# Mutational analysis of a minibinder against an Lrp/AsnC family transcriptional regulator

The binder covered an exposed β-strand of an Lrp/AsnC family transcriptional regulator, together with the preceding helix and the C-terminal tail. In the 69-residue starting design, the binder's first strand paired with the target strand through backbone hydrogen bonds, while its helix lay against the target's helix and tail. All structures and binding effects described here came from a structure prediction model and are plausible estimates, not measurements.

Target sequence: MQIDDTDRRLLRQLLANPMAPTADLAARAGVTEATCWRRLDRLRARGILRGQQAVIDWRALGFQVEVSLRVTLDKTNPRAFDEFIAQARLVPEVLEIQTFLGRVDLRLNIIARDMGHYQEIYRDRILTLPHITDLEALMHLSDIKSDESLPI

Starting binder sequence: MKEAYEKALKDAKDMLEDILKVKDIRSGLRIRTYFYARVKDKDGNDIELYLAALSVKIDDNGVSYVEIS

This is the structural model for those sequences.
Amino acid sequence: MQIDDTDRRLLRQLLANPMAPTADLAARAGVTEATCWRRLDRLRARGILRGQQAVIDWRALGFQVEVSLRVTLDKTNPRAFDEFIAQARLVPEVLEIQTFLGRVDLRLNIIARDMGHYQEIYRDRILTLPHITDLEALMHLSDIKSDESLPI
Amino acid sequence: MKEAYEKALKDAKDMLEDILKVKDIRSGLRIRTYFYARVKDKDGNDIELYLAALSVKIDDNGVSYVEIS
Repeated sequence: MQIDDTDRRLLRQLLANPMAPTADLAARAGVTEATCWRRLDRLRARGILRGQQAVIDWRALGFQVEVSLRVTLDKTNPRAFDEFIAQARLVPEVLEIQTFLGRVDLRLNIIARDMGHYQEIYRDRILTLPHITDLEALMHLSDIKSDESLPI
Repeated sequence: MKEAYEKALKDAKDMLEDILKVKDIRSGLRIRTYFYARVKDKDGNDIELYLAALSVKIDDNGVSYVEIS
């Protein structure tokens, strides 16, 4: 890793305030605006600063069901991960696929508009994925009325 | 809150019925589904409230274990 303390300060400020103007980043990192711009441009050119990722509140867009699906595969097949991931990527409602080392092999983050929509995805797209030996889903439902929450 | 528990139990039963309809479901598969509500505490933070669970095991003869709790 060939970055210096100035680069680290700039990257830390950028992580803290991704939308900040260059002038603000420079001031917080203790450098001139010209230095800030040159350093960030160099970090981009070297592939160290690769981009930004949007974070979307899917509940605000009407997706009331969120599922963290943990998957264990039959690893006696050496192609199990590749085949599973290739098929799972085709499911539009799967927003994220993570891999692990341990009892759980993968985690999928799944969104759906409602429970009926999730059941359709589950039946037609999830249970048909190859090599599954264990599915553990944590389903988050967001349609509980506030007047029916705990009295405390 | 009673309505939320009743809905989660209905959803668990509906999911079980869907699982029972799947042809060629793999023997040895274990399925567990936990249903949570997301509610706000007094400070506006999201917290998770456990509602229900569905557990299903499948063997060579089909579904061999079911629990809704």

Each mutant was made from the running best and compared with it. All mutations were in the binder.

## Mutant 1: A4S, M15D, Y36F, A37G

In the binder helix, A4 touched target I144, and M15 touched target M115 and Y122. In the first strand, Y36 paired with the backbone of target M139 and L141, and A37 met target I144. The mutant was predicted to be deleterious and was discarded. No reliable complex emerged, perhaps because aspartate put a charge against a hydrophobic patch and glycine loosened the pairing strand.

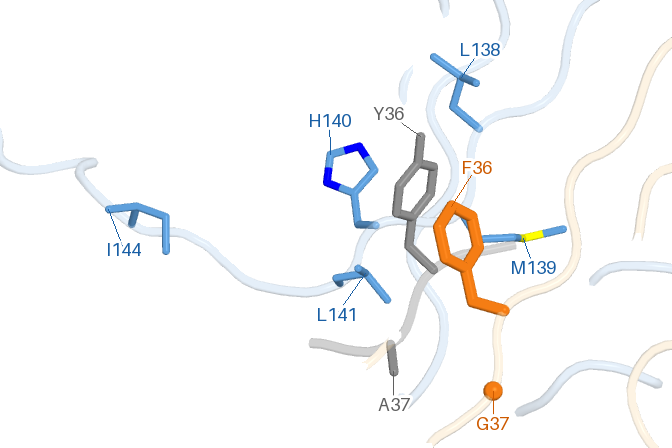
Y36F and A37G near target M139, L141 and I144, with old side chains gray, new ones orange and target residues blue. These views use one predicted model apiece and draw its polar contacts as dashes; the description keeps to bonds found in a majority of the models.

## Mutant 2: E3N, D11Y, E48M

Helix residue E3 lay near the like-charged target E148, D11 touched target M115, and second-strand E48 hydrogen-bonded to target H140. This mutant was more likely to bind, by the model, and became the running best. Y11 reached target M115 and L141 and hydrogen-bonded to target D143, while M48 stayed against H140 without the bond. Broader aromatic packing and reduced repulsion at position 3 may both have contributed.

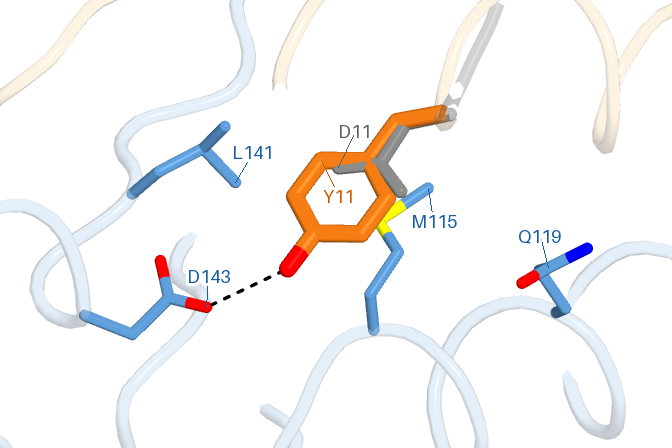
D11Y among target M115, Q119, L141 and D143.

## Mutant 3: L29K, F35D, L49K

On the binder strands, L29 rested on target I132 and T133, F35 met target M139, and L49 grazed target L150. Predicted binding was much weaker, and the mutations were dropped. The binder could not be placed reliably. Charging three hydrophobic positions probably disrupted the interface, the binder's own core, or both.

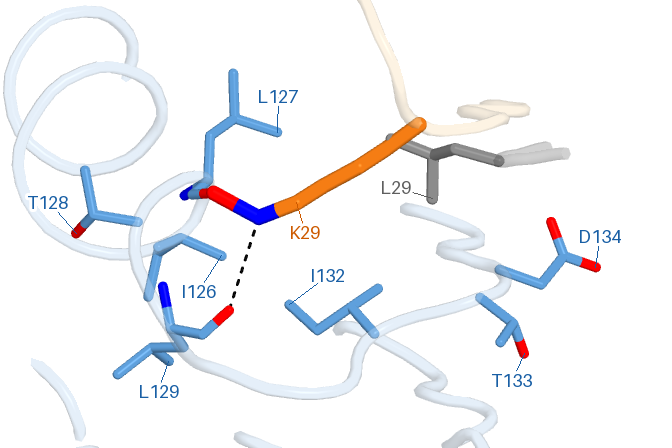
L29K near target L127, I132, T133 and D134.

## Mutant 4: M1N, V22L, Y34N

Binder M1 touched target S149 and L150, and loop residue V22 touched target L127. Binder Y34 lay over target E136 and L138 while pairing with the backbone of A137 and M139. The set was predicted to be very harmful and was not kept. No dependable binding mode remained, possibly because asparagine covers less surface than tyrosine and favors strands less.

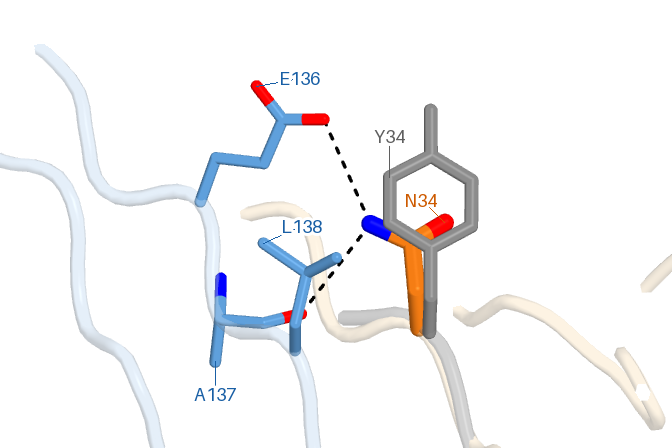
Y34N beside target E136, A137 and L138.

## Mutant 5: M48D

M48, in the binder's second strand, leaned on target H140. The mutation was predicted to be beneficial and was carried forward. D48 kept that contact and added a hydrogen bond to the histidine, and binder R38 also settled against H140. A short hydrogen-bond acceptor apparently suited this site better than methionine. The original glutamate had bonded there too, so mutant 2 may have improved despite E48M.

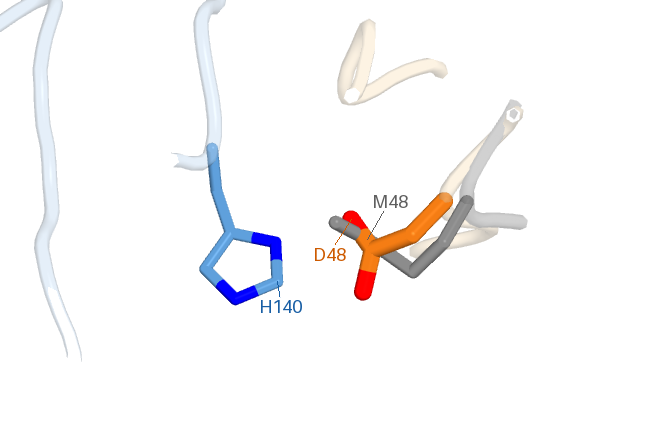
M48D beside target H140.

## Mutant 6: K10E, M15I, D24K

Binder M15 sat against target M115, Y118 and Y122, whereas helix residue K10 and loop residue D24 had no persistent partner on the target. The mutant was superior by the score and became the running best. I15 met the same residues, E10 and K24 stayed off the interface, and binder D18 gained packing against target Q119 and Y122. Isoleucine may have seated the helix better, but its effect was inseparable from the charge swaps.

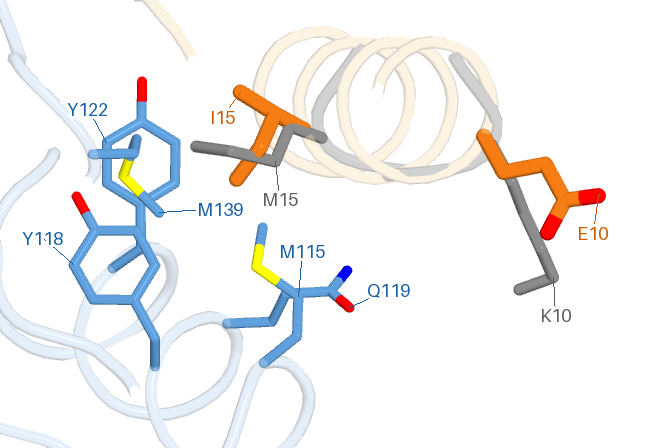
M15I and K10E with target M115, Y118, Q119 and Y122.

## Mutant 7: N3S, K7S, L29F, L51K

In the binder helix, N3 had no stable contact, while K7 formed a salt bridge with target D143 and touched I144. On the strands, L29 lay along target I132 to D134, and L51 touched target I144. The mutant was far inferior by the score and was set aside. The binder shifted, S7 and K51 did not reach I144, and binder Y11 lost its bond to target D143. Weakened packing around I144 was a plausible cause.

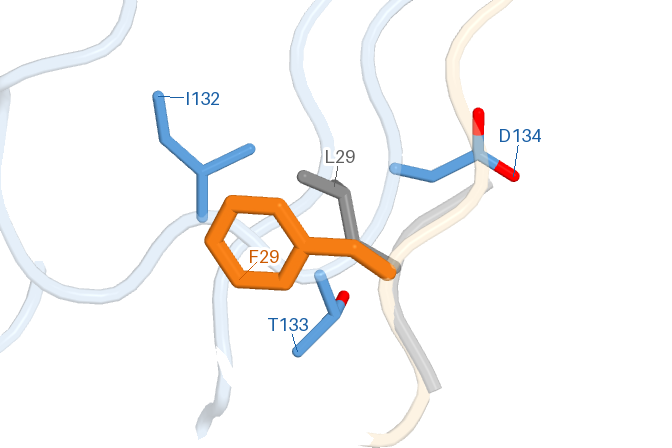
L29F beside target I132, T133 and D134.

## Mutant 8: L29Q, I31V, R32W

In the pairing strand, L29 touched target I132 to D134, and I31 touched target L135. Binder R32 made backbone bonds to the target strand and salt bridges to its D134 and E136. The mutant was much less likely to bind, by the model, and was discarded. It gave no reliable complex, perhaps because tryptophan could not complement the acidic pair and the other mutations reduced hydrophobic contact.

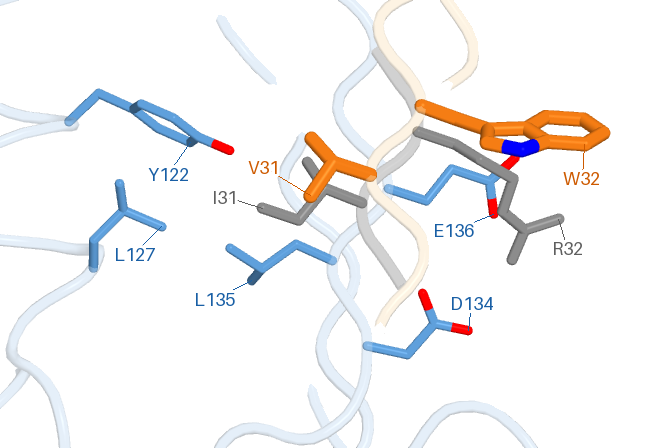
R32W and I31V near target D134, L135 and E136.

## Mutant 9: A4V, I15H, V22I

Binder A4 touched target S149, I15 occupied the patch formed by target M115, Y118 and Y122, and V22 touched target L127. The combination was predicted to be strongly deleterious and was dropped. V4 reached target I144 and L150, H15 lost Y118, and I22 moved to target R123. Binder D18 also lost its bond to target Q119, suggesting that polar histidine or the bulkier substitutions had unseated the helix.

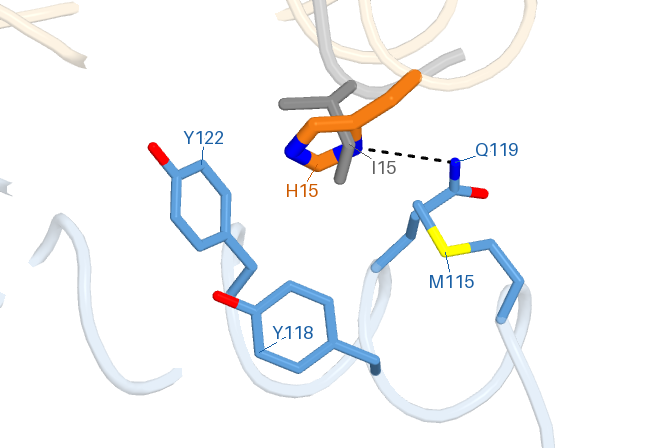
I15H among target M115, Y118, Q119 and Y122.

## Mutant 10: N3D, D18Y, F35W, L49F

Helix residue D18 hydrogen-bonded to target Q119 and formed a salt bridge with R123. Binder F35 touched target M139, L49 skimmed target S146 and L150, and N3 had no lasting contact. Predicted binding was far weaker, so the running best stood. The model found no convincing placement. Tyrosine could not preserve the salt bridge, and the larger aromatic side chains may have caused crowding.

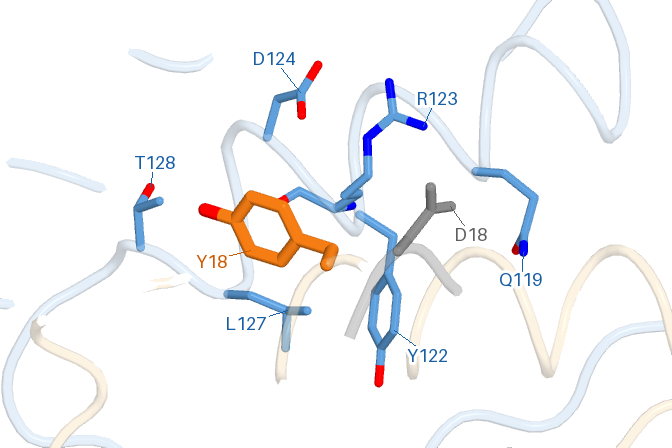
D18Y near target Q119, Y122 and R123.

## Mutant 11: Y5L, Y34V, R38Y, L49E

In the pairing strand, Y34 covered target E136, and R38 formed a salt bridge with target E66 and touched H140. Binder Y5 and L49 only brushed the target tail. These mutations were predicted to be very harmful and were not retained. V34 kept the backbone pairing but touched target L138 instead, and Y38 exchanged the salt bridge for a hydrogen bond to target R59. The new contacts presumably compensated poorly, although E49 may also have destabilized the binder.

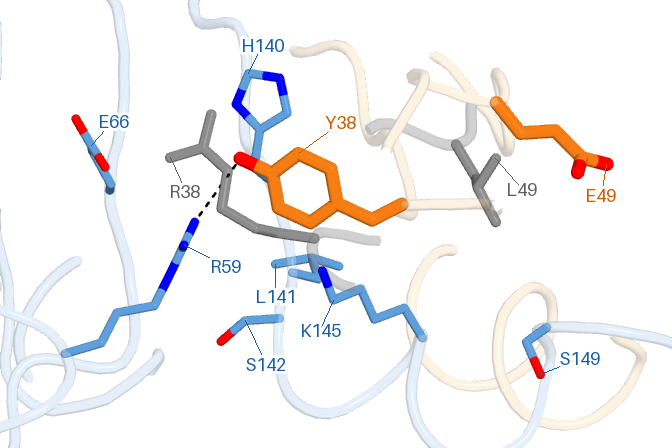
R38Y and L49E with target R59, E66, H140 and S149.

## Mutant 12: R26E, R32F, L51W

Loop residue R26 lightly touched target H131 and I132, R32 formed salt bridges with target D134 and E136, and L51 met target I144. The mutant was far inferior by the score and was discarded. No trustworthy complex resulted. As in mutant 8, an aromatic residue had replaced R32, consistent with a need for positive charge there, though neither mutant isolated it.

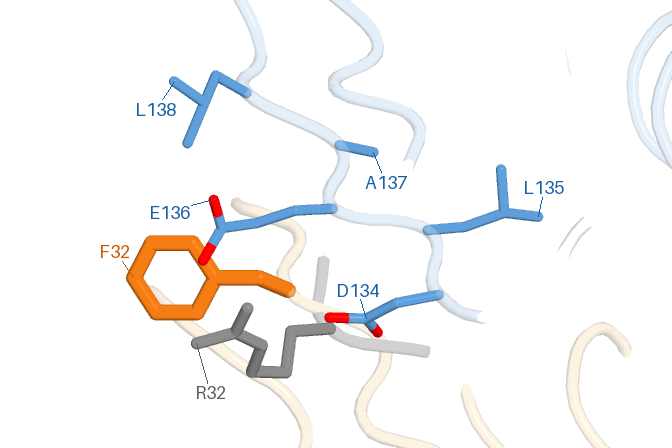
R32F beside the target strand from D134 to L138.

## Mutant 13: E6K, K21E, D46T, K57E

Second-strand D46 formed a salt bridge with target R59, while binder E6, K21 and K57 made no sustained target contact. The set was predicted to be helpful and became the running best. T46 only grazed R59, E21 grazed target R123, and binder K7 lost its salt bridge to target D143. Although binder M1 gained contact with target S149, the contacts did not explain the improvement.

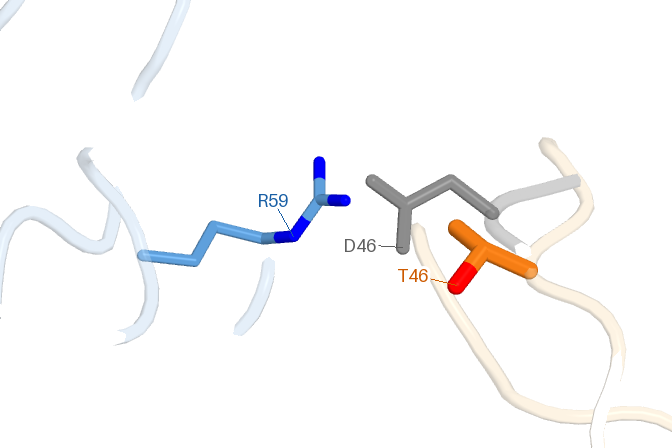
D46T near target R59.

## Mutant 14: R26N, Y34F, L51M

Binder R26 lay against target H131 and hydrogen-bonded to the backbone of I132. On the strands, Y34 covered target E136, and L51 touched target I144 and P151. Binding was much less likely, by the model, and the mutant was dropped. It could not be positioned with confidence. Shortening residue 26 was a plausible cause, although the two more conservative mutations could not be excluded.

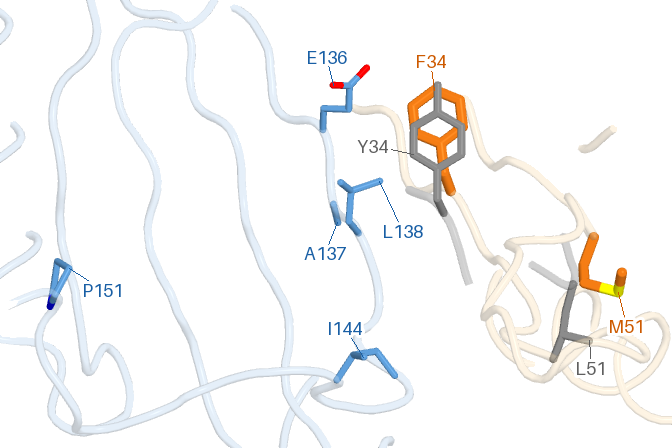
Y34F and L51M with target E136, L138, I144 and P151.

## Mutant 15: D43N

D43 lay in a binder loop without regular contact with the target. The mutation was predicted to be neutral and was not adopted. N43 likewise stayed clear of the target, suggesting that this charge mattered little.

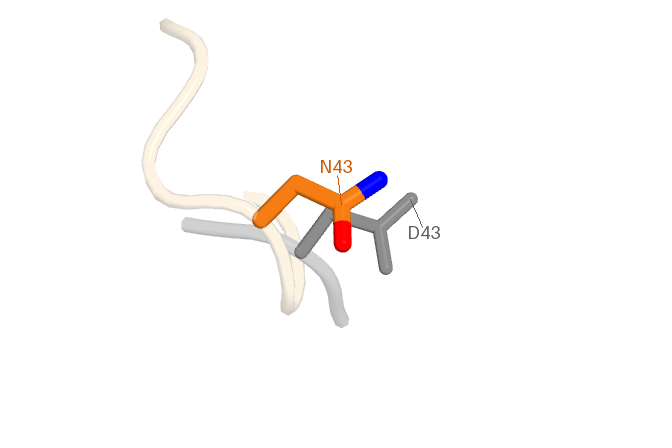
D43N, with no target residue near enough to be drawn.

## Mutant 16: R26K

From the loop after the binder helix, R26 reached target H131 and the backbone of I132. The mutation was predicted to be strongly deleterious and was rejected. K26 held neither contact, and binder Y11 and D18 lost some packing. Because the charge was preserved, arginine's reach and hydrogen-bonding guanidinium group were probably what mattered.

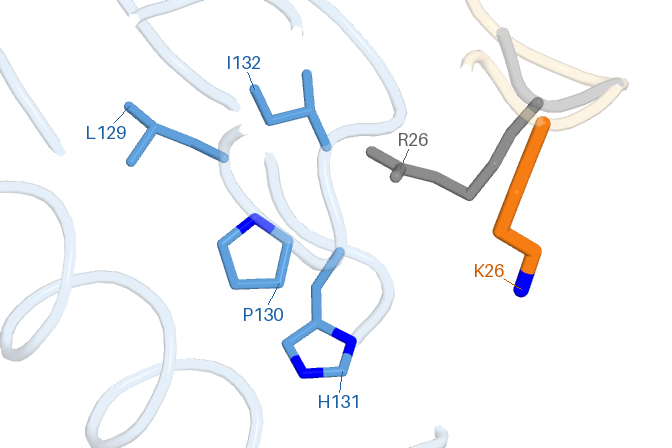
R26K near target L129, P130, H131 and I132.

## The resulting design and the target's preferences

Mutant 13 was the best overall, with a confidently modelled interface and far stronger predicted binding than the start. It carried E3N, E6K, K10E, D11Y, M15I, K21E, D24K, D46T, E48D and K57E.

Final binder sequence: MKNAYKKALEYAKDILEDILEVKKIRSGLRIRTYFYARVKDKDGNTIDLYLAALSVEIDDNGVSYVEIS

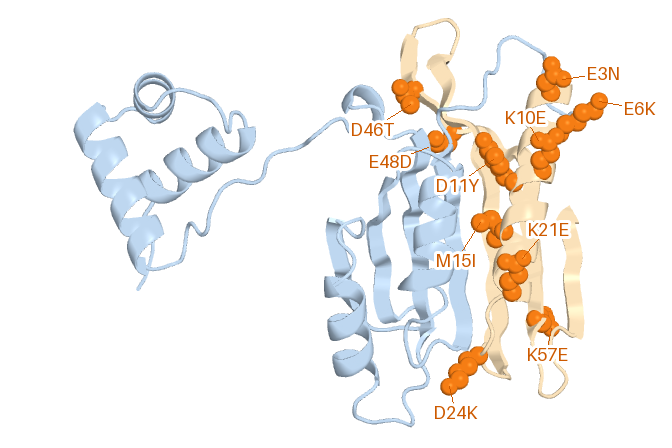
The final complex, with the target pale blue, the binder pale orange and side chains that differ from the start as orange spheres.

The predictions favored a binder strand, residues 30 to 38, paired with target T133 to L141. The best designs kept hydrophobic L29, I31 and F35 along this edge, R32 and Y34 by target E136, and R38 by target E66. On the binder helix, they had tyrosine at 11 reaching target L141 and D143, an aliphatic residue at 15 against target M115, Y118 and Y122, and aspartate at 18 facing target Q119 and R123. Binder L51 covered target I144. These preferences were inferred from grouped mutations, whereas single mutations supported arginine over lysine at 26, by target I132, and aspartate over methionine at 48, by target H140.

The predictions disfavored sets that put polar or charged residues at hydrophobic positions 15, 29, 35 or 51, or aromatic rings in place of D18, R32 or R38. Charge changes were best tolerated at positions with no persistent target contact.